Researcher: The target is an ArsR/SmtB family metalloregulator, a transcription factor from an unclassified Micromonospora.

Target sequence: MSDLDLAFAALGDPVRRALVTRLAHGDATVGELAEPFDLTPQAISHHVGVLRRCGLVEQRREGTRRPCRLRADRLAPLGAWLDEQRRAWDDRLDALDRHLDDGAGSR

Starting minibinder: SREEVRAQIDDLRREFRAAMAAGDELGALLVMANVLYLLMQSARTDPEAARDYGRLLDEMIEEKRRS

The two are predicted to dock like this:
């Protein structure tokens, strides 16, 4: 499974999407990330673990704190991929609509 | 299930609109990426779901172009 596939699988969860957008505004510990969610710190730690394994988030020790940081450079390939697939999907959607029109007449 | 797909689409649309209203470009992008991923995953096994995800993606693209 490619790194991009792992990132897409990880971002299929709305909590993980919210964590990524929060970290885009600044580093945070697991405890700080848990405050706006109705989830335990253990549940948030699991989500952070998934984001770390796919390379979107890193966590470092700073004294007694362990802040999480977004690897924003790792998101650029997702944006580029989305743009490429969007163009390809526009072509496929046009073809599908044309087929459904023909299919309705031949059903 | 069809009910699960419709509920998921409602949730994703709501999340996208909240991100757009907040000026959260990254959040909006992440939702769009997930919708496209779901479309690709369903294309062979659930063509009806794939069409629904495709229509949702078109809505999001159009809304973002207007912003």
């Amino acid at each position: 499974m490619s790194d991009l596939d792992l990132a897409f699988a990880a971002l299929g969860d709305p909590v993980r999407r919210a964590l990524v957008t929060r970290l885009a505004h600044g580093d945070a510990t697991v405890g700080e990330l848990a405050e706006p969610f109705d989830l335990t710190p253990q549940a948030i730690s699991h989500h952070v673990g998934v984001l770390r394994r796919c390379g979107l988030v890193e966590q470092r020790r700073e004294g007694t704190r362990r802040p999480c940081r977004l690897r924003a450079d790792r998101l650029a390939p997702l944006g580029a991929w989305l743009d490429e697939q969007r163009r390809a999907w526009d072509d496929r959607l046009d073809a599908l609509d044309r087929h459904l029109d023909d299919g309705a007449g031949s059903r | 299930s069809r009910e699960e797909v419709r509920a998921q689409i409602d949730d994703l649309r709501r999340e996208f609109r909240a991100a757009m209203a907040a000026g959260d470009e990254l959040g909006a992008l992440l939702v769009m990426a997930n919708v496209l991923y779901l479309l690709m995953q369903s294309a062979r096994t659930d063509p009806e779901a794939a069409r629904d995800y495709g229509r949702l993606l078109d809505e999001m693209i159009e809304e973002k172009r207007r912003s």

Modeller: All structures and binding effects here are computed predictions, not measurements.

Researcher: What does N to F at binder position 34 do?

Modeller: Computed binding stays about level, so the parent is kept. N34, on the binder's second helix, hydrogen-bonds to the target's R17 and rests against it. Phenylalanine gives that up and lies against target G12, while binder A33 loses contact with target F8. The new packing may offset the losses.

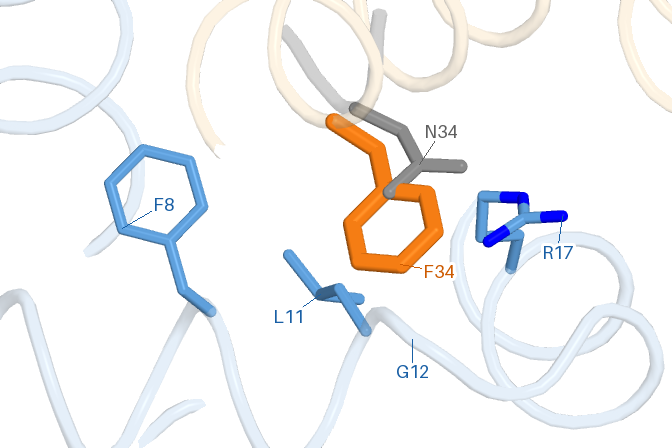
N to F at position 34 near target F8, L11, G12 and R17, with the old side chain gray, the new one orange and target residues blue. Each close-up shows one of several predicted models, with close polar atoms joined by dashes; some don't hold up in repeat predictions, and the text doesn't count them.

Researcher: And A to Y at position 33?

Modeller: That candidate is expected to be a much weaker binder. A33 sits against the target's F8, and with tyrosine there is no reliable bound arrangement. The helices probably approach too closely here to admit a large ring.

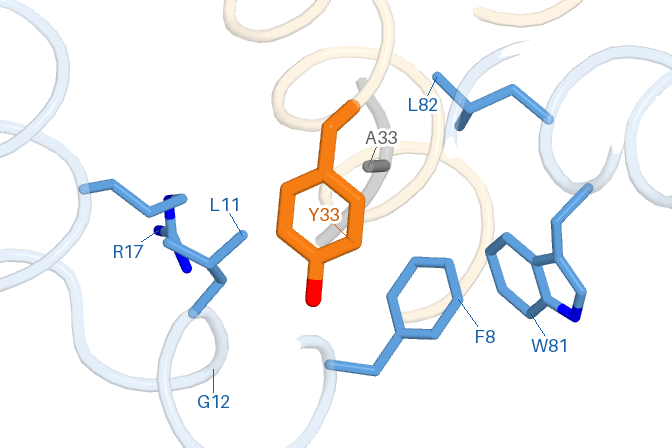
A to Y at position 33, with target F8, L11, G12, R17, W81 and L82.

Researcher: What about I to L at position 61, on the third helix?

Modeller: Computed binding goes up, and this becomes the parent. Both side chains lie against the target's R86, but binder L30 now also reaches target L11. Leucine branches farther from the backbone and suits a helix better, which may help the binder settle.

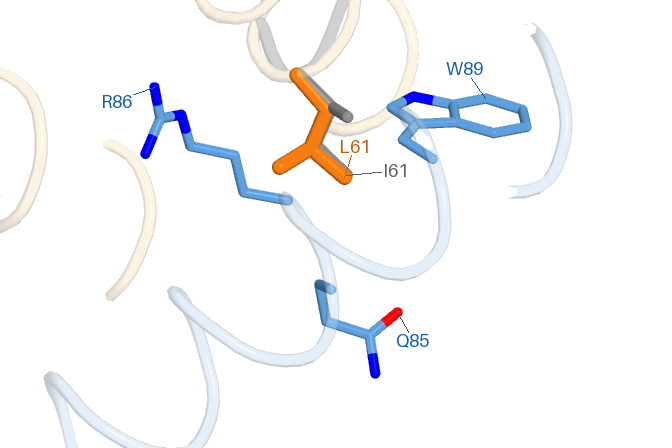
I to L at position 61, with the old binder laid onto the new pose beside target Q85, R86 and W89.

Researcher: How does Y to L at position 37 fare?

Modeller: It is computed to be strongly unfavorable. Y37, on the second helix, covers the target's F8 and A9, whereas the leucine candidate has no dependable placement. A shorter side chain without a flat ring may cover that patch poorly.

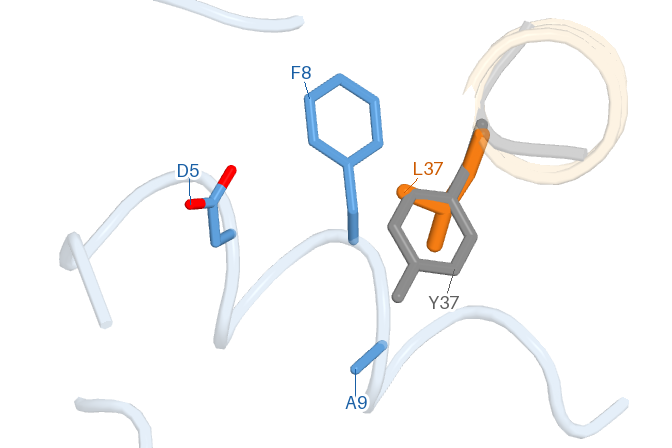
Y to L at position 37, laid onto the parent's pose near target D5, F8 and A9.

Researcher: And Y to F at position 37?

Modeller: Computed binding goes down. Phenylalanine keeps the contact with the target's F8 but loses A9. Only the hydroxyl is missing, so tyrosine's extra reach or polar tip seems to matter, although no hydrogen bond to the target is apparent.

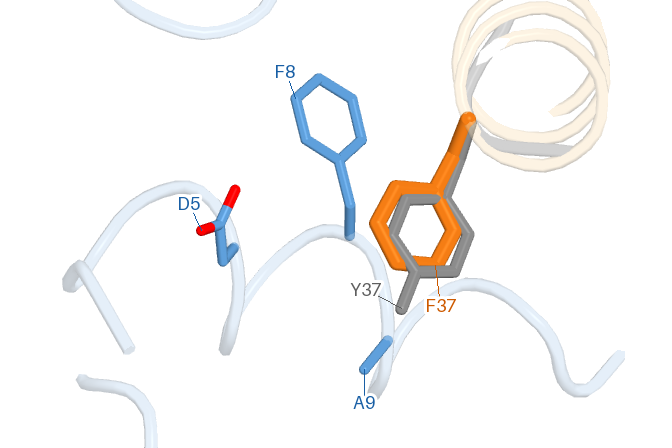
Y to F at position 37, with the old binder laid onto the new pose beside target D5, F8 and A9.

Researcher: What happens with Y to E at position 37?

Modeller: A far weaker binder is expected. Tyrosine's contacts with the target's F8 and A9 give way to an uncertain pose. Glutamate would bring a charge to that nonpolar patch, near the target's acidic D5, and it also lacks the ring.

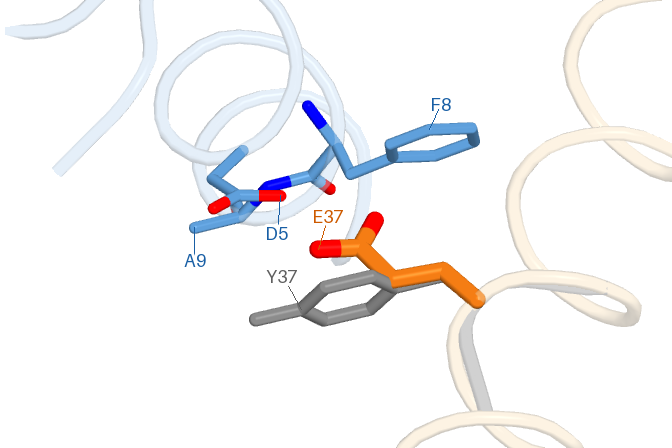
Y to E at position 37, laid onto the parent's pose near target D5, F8 and A9.

Researcher: Suppose Y to F at position 37 comes with L to T at position 57.

Modeller: Computed binding goes down sharply, and no convincing complex emerges. The phenylalanine alone costs less, which implicates the threonine, at least in this pairing. Binder L57 has no consistent target contact, so it may instead support the third helix within the fold.

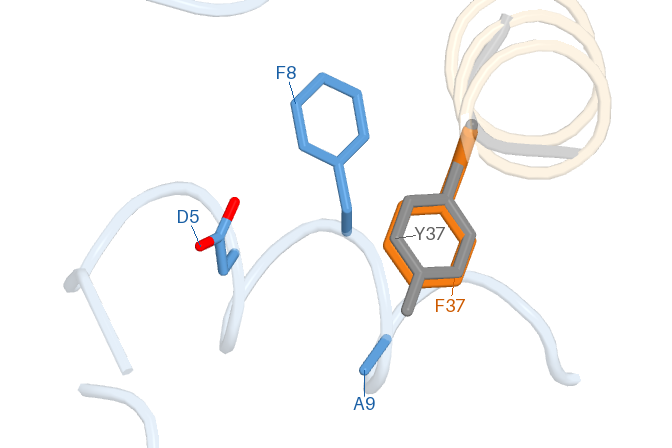
Y to F at position 37, laid onto the parent's pose with target D5, F8 and A9.

Researcher: What about V to L at position 31 with R to N at position 65?

Modeller: Together they are computed to be very unfavorable, leaving the binder's placement unclear. In the parent, V31 on the second helix only grazes the target's R17, and R65 on the third has no lasting target contact. That explains little, and neither edit can be singled out.

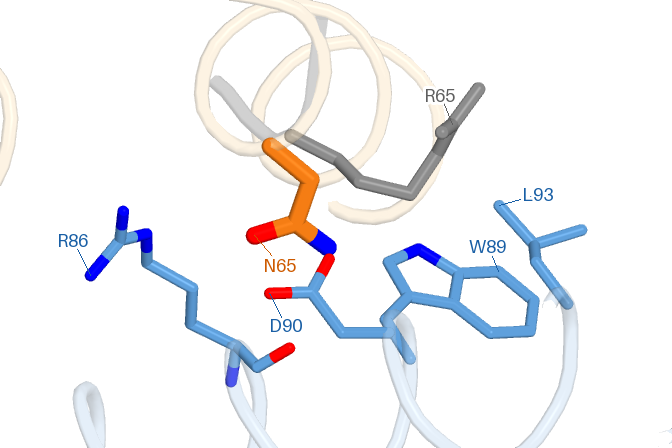
R to N at position 65, laid onto the parent's pose near target R86, W89, D90 and L93.

Researcher: And E to D at position 15, on the first helix?

Modeller: Computed binding goes down steeply. E15 forms a salt bridge with the target's R17, while the aspartate candidate has no trustworthy pose. The charge is the same, so aspartate's shorter reach or poorer fit in a helix may be responsible.

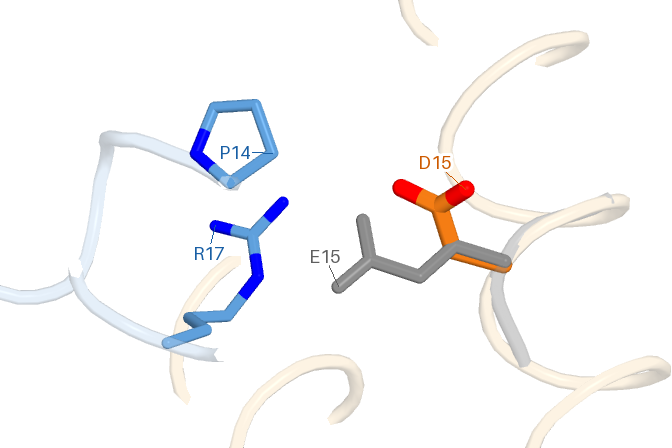
E to D at position 15, laid onto the parent's pose beside target P14 and R17.

Researcher: How about L to I at position 12 plus L to R at position 30?

Modeller: This candidate is expected to be a much weaker binder, and it finds no clear seat on the target. Binder L12 merely brushes target R17, but L30 nestles against target L11, R17 and V20. Arginine there would put positive charge beside R17 and nonpolar side chains, a plausible cause that the paired edits leave unproven.

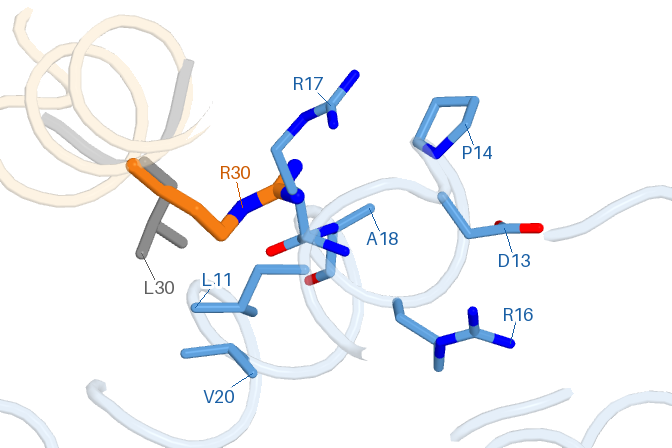
L to R at position 30, laid onto the parent's pose among target L11, D13, P14, R16, R17, A18 and V20.

Researcher: What comes of L to F at position 29 with D to N at position 58?

Modeller: The pair is computed to be favorable, and both edits enter the parent. On the second helix, F29 keeps leucine's contacts with the target's G79 and L82 and adds L78, while binder A33 gains target L82. Neither residue at binder position 58 holds a target contact, but the edit removes a negative charge from a position that starts out near target D90. Fuller packing or less repulsion could each contribute.

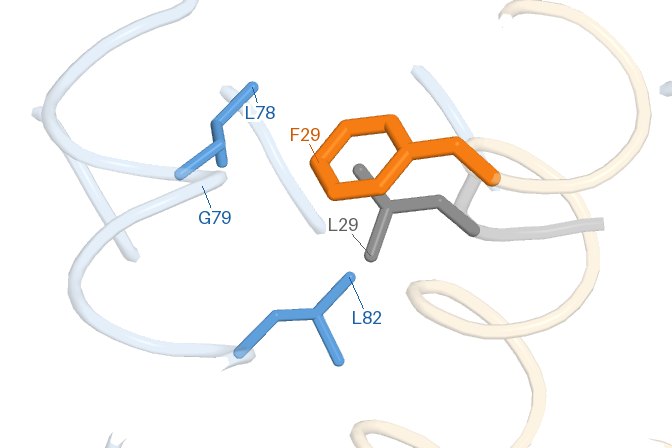
L to F at position 29, with target L78, G79 and L82.

Researcher: And L to T at position 30?

Modeller: Computed binding goes down a long way. This parent's L30 leans on the target's R17 and V20, and with threonine the pose becomes unreliable. Along with the arginine candidate, that suggests a need for nonpolar bulk here.

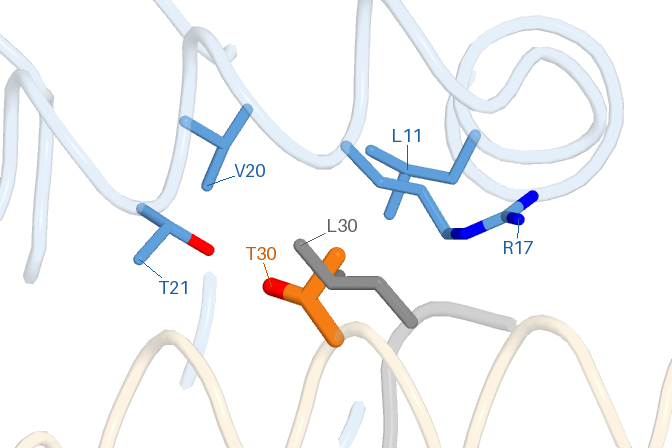
L to T at position 30, with target L11, R17, V20 and T21.

Researcher: What does L to T at position 26 do?

Modeller: It is computed to be highly unfavorable. L26, at the start of the second helix, rests on the target's T21. Threonine only skims target V20, T21 and A24, and is probably too short and polar to fill the space.

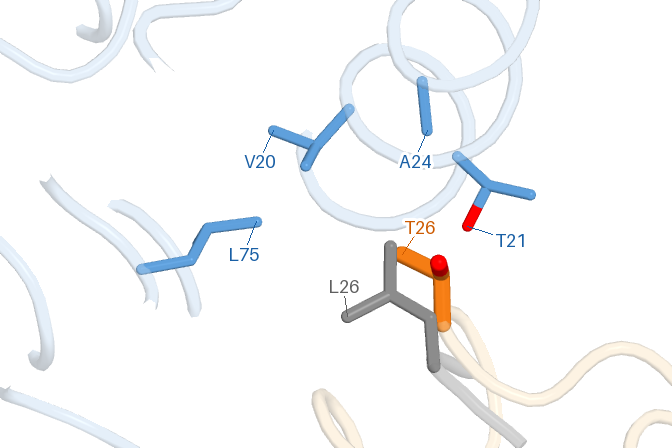
L to T at position 26, with target V20, T21, A24 and L75.

Researcher: What about L to N at position 36?

Modeller: This one is expected to be a stronger binder and takes over as the parent. Asparagine touches the target's L82, as leucine does, but contacts shift elsewhere. Binder F29 and A33 gain target L11, A33 leaves target L82, and binder L26 moves from target T21 to V20. The smaller side chain may let the second helix reseat. Binder E15 also loses its salt bridge to target R17, so that bridge appears dispensable.

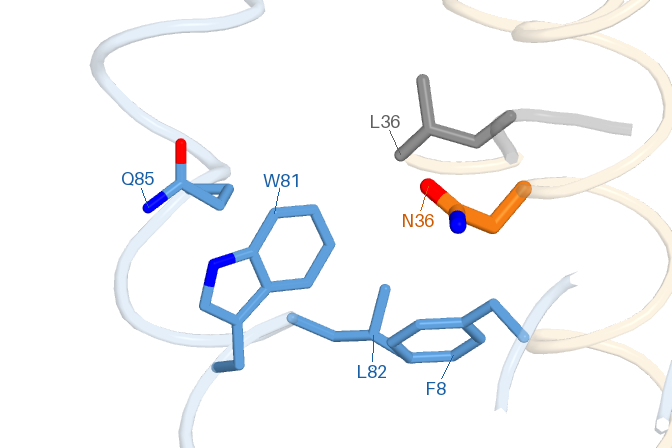
L to N at position 36, with target F8, W81, L82 and Q85.

Researcher: And L to W at position 26?

Modeller: Computed binding goes down heavily. Tryptophan keeps leucine's contact with the target's V20 and adds A24, L70 and L75, while binder F29 gains target F8 and L75. These added contacts don't explain the loss, though the bulky ring might force a strained fit.

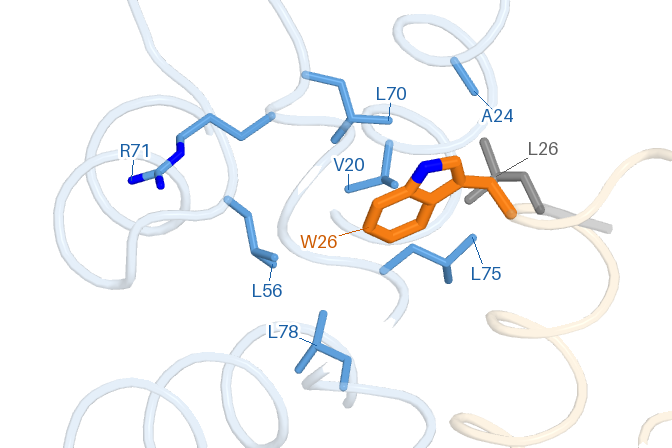
L to W at position 26, with target V20, A24, L56, L70, R71, L75 and L78.

Researcher: How do L to K at position 61 and E to I at position 62 fare?

Modeller: They are computed to be strongly unfavorable. Binder L61 lies against the target's L82 and R86, but lysine keeps only R86, bringing like charges together. Isoleucine gives up E62's salt bridge to that same arginine, and binder F29 and A33 lose target L11. Either edit could be to blame.

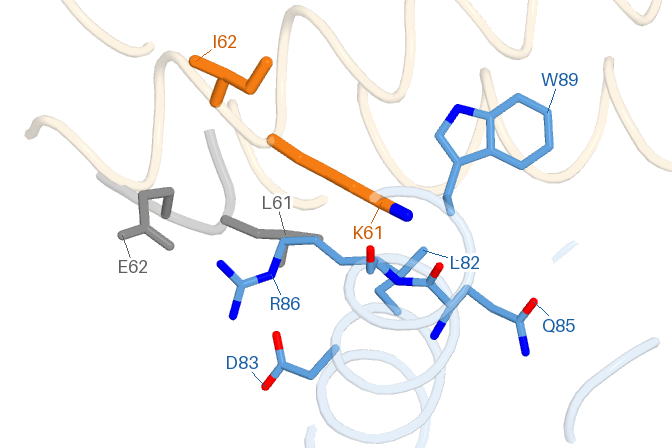
L to K at position 61 and E to I at position 62, with target L82, D83, Q85, R86 and W89.

Researcher: What about L to E at position 26 with L to M at position 61?

Modeller: A far weaker binder is expected, with no credible bound pose. Glutamate puts a charge where L26 meets the target's V20, and methionine puts a more flexible chain where L61 meets target L82 and R86. The charge looks the likelier problem, but the effects aren't separated.

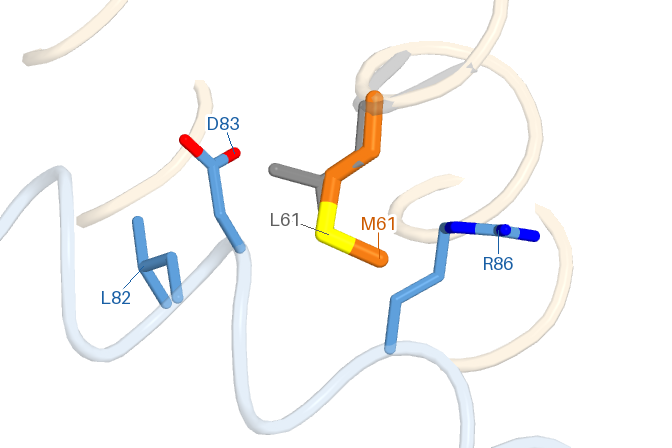
L to M at position 61, laid onto the parent's pose near target L82, D83 and R86.

Researcher: And N to V at position 34?

Modeller: Computed binding goes down markedly. Valine touches the target's L11, G12 and R17 but cannot make asparagine's hydrogen bond to R17. Binder F29 and A33 lose target L11, Y37 shifts from target G12 to F8, and M40 picks up target W81. Phenylalanine is tolerated in an earlier parent without that hydrogen bond, so valine's branching next to the backbone may be what unsettles the helix.

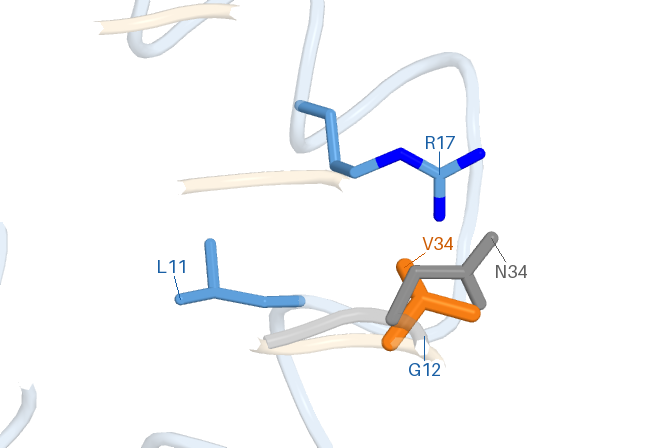
N to V at position 34, with target L11, G12 and R17.

Researcher: What does A to V at position 43 do?

Modeller: Computed binding is essentially unchanged, and the parent stays. A43, late in the second helix, has no regular target contact. Valine just grazes the target's W89, and binder M40 comes to rest on that ring too, apparently adding little.

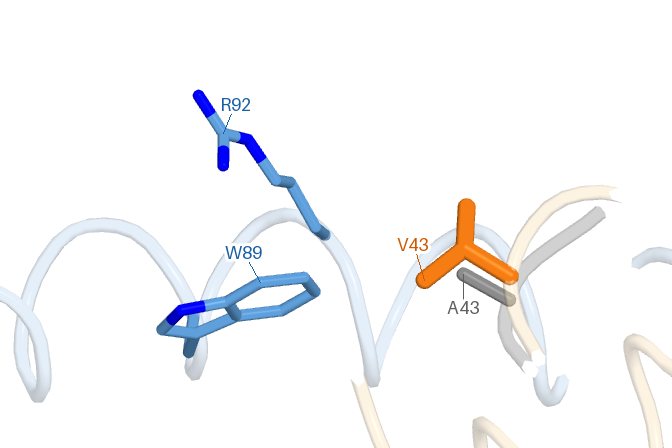
A to V at position 43, with target W89 and R92.

Researcher: Which design is best overall?

Modeller: The one carrying I to L at position 61, L to F at position 29, D to N at position 58 and L to N at position 36. It is expected to be a much stronger binder than the start, and its interface is predicted with confidence.

Its sequence: SREEVRAQIDDLRREFRAAMAAGDELGAFLVMANVNYLLMQSARTDPEAARDYGRLLNEMLEEKRRS

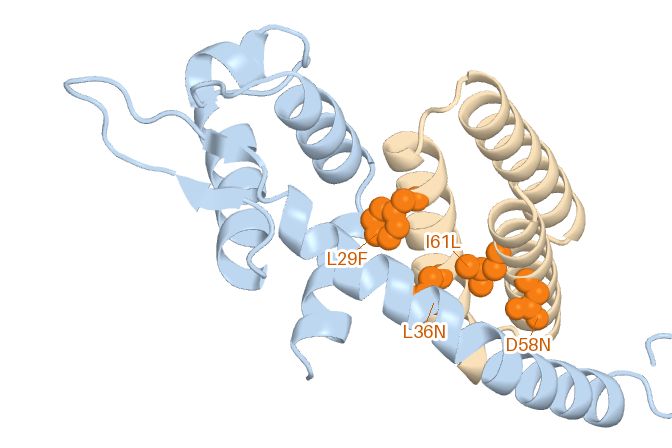
The whole final complex, with the target pale blue, the binder pale orange and side chains that differ from the start as orange spheres.

Researcher: What does this target want from a binder?

Modeller: The predictions favor a closely fitted, largely nonpolar second helix. They favor leucine at binder positions 26 and 30, against target V20 and, for L30, L11 and R17. F29 spans target L11, L78, G79 and L82, a small A33 fits against target F8 and L11, and Y37 covers target A9 and G12. Asparagine suits position 36 beside target L82, and position 34, where it hydrogen-bonds to target R17.

On the third helix, they favor leucine at position 61 against target L82 and R86, with E62 pairing with R86. Binder R51 and R55 form salt bridges to target D97, L39 meets target W89, and P47 and E48 meet target L100, though no candidate tests these.

The predictions argue against large rings at binder positions 26 and 33, threonine at 26 and 30, valine at 34, aspartate at 15, and leucine, glutamate or even phenylalanine at 37. Charges at 26, 30 and 61 also look risky, although those appear only in paired edits. Added contact alone does not ensure better computed binding.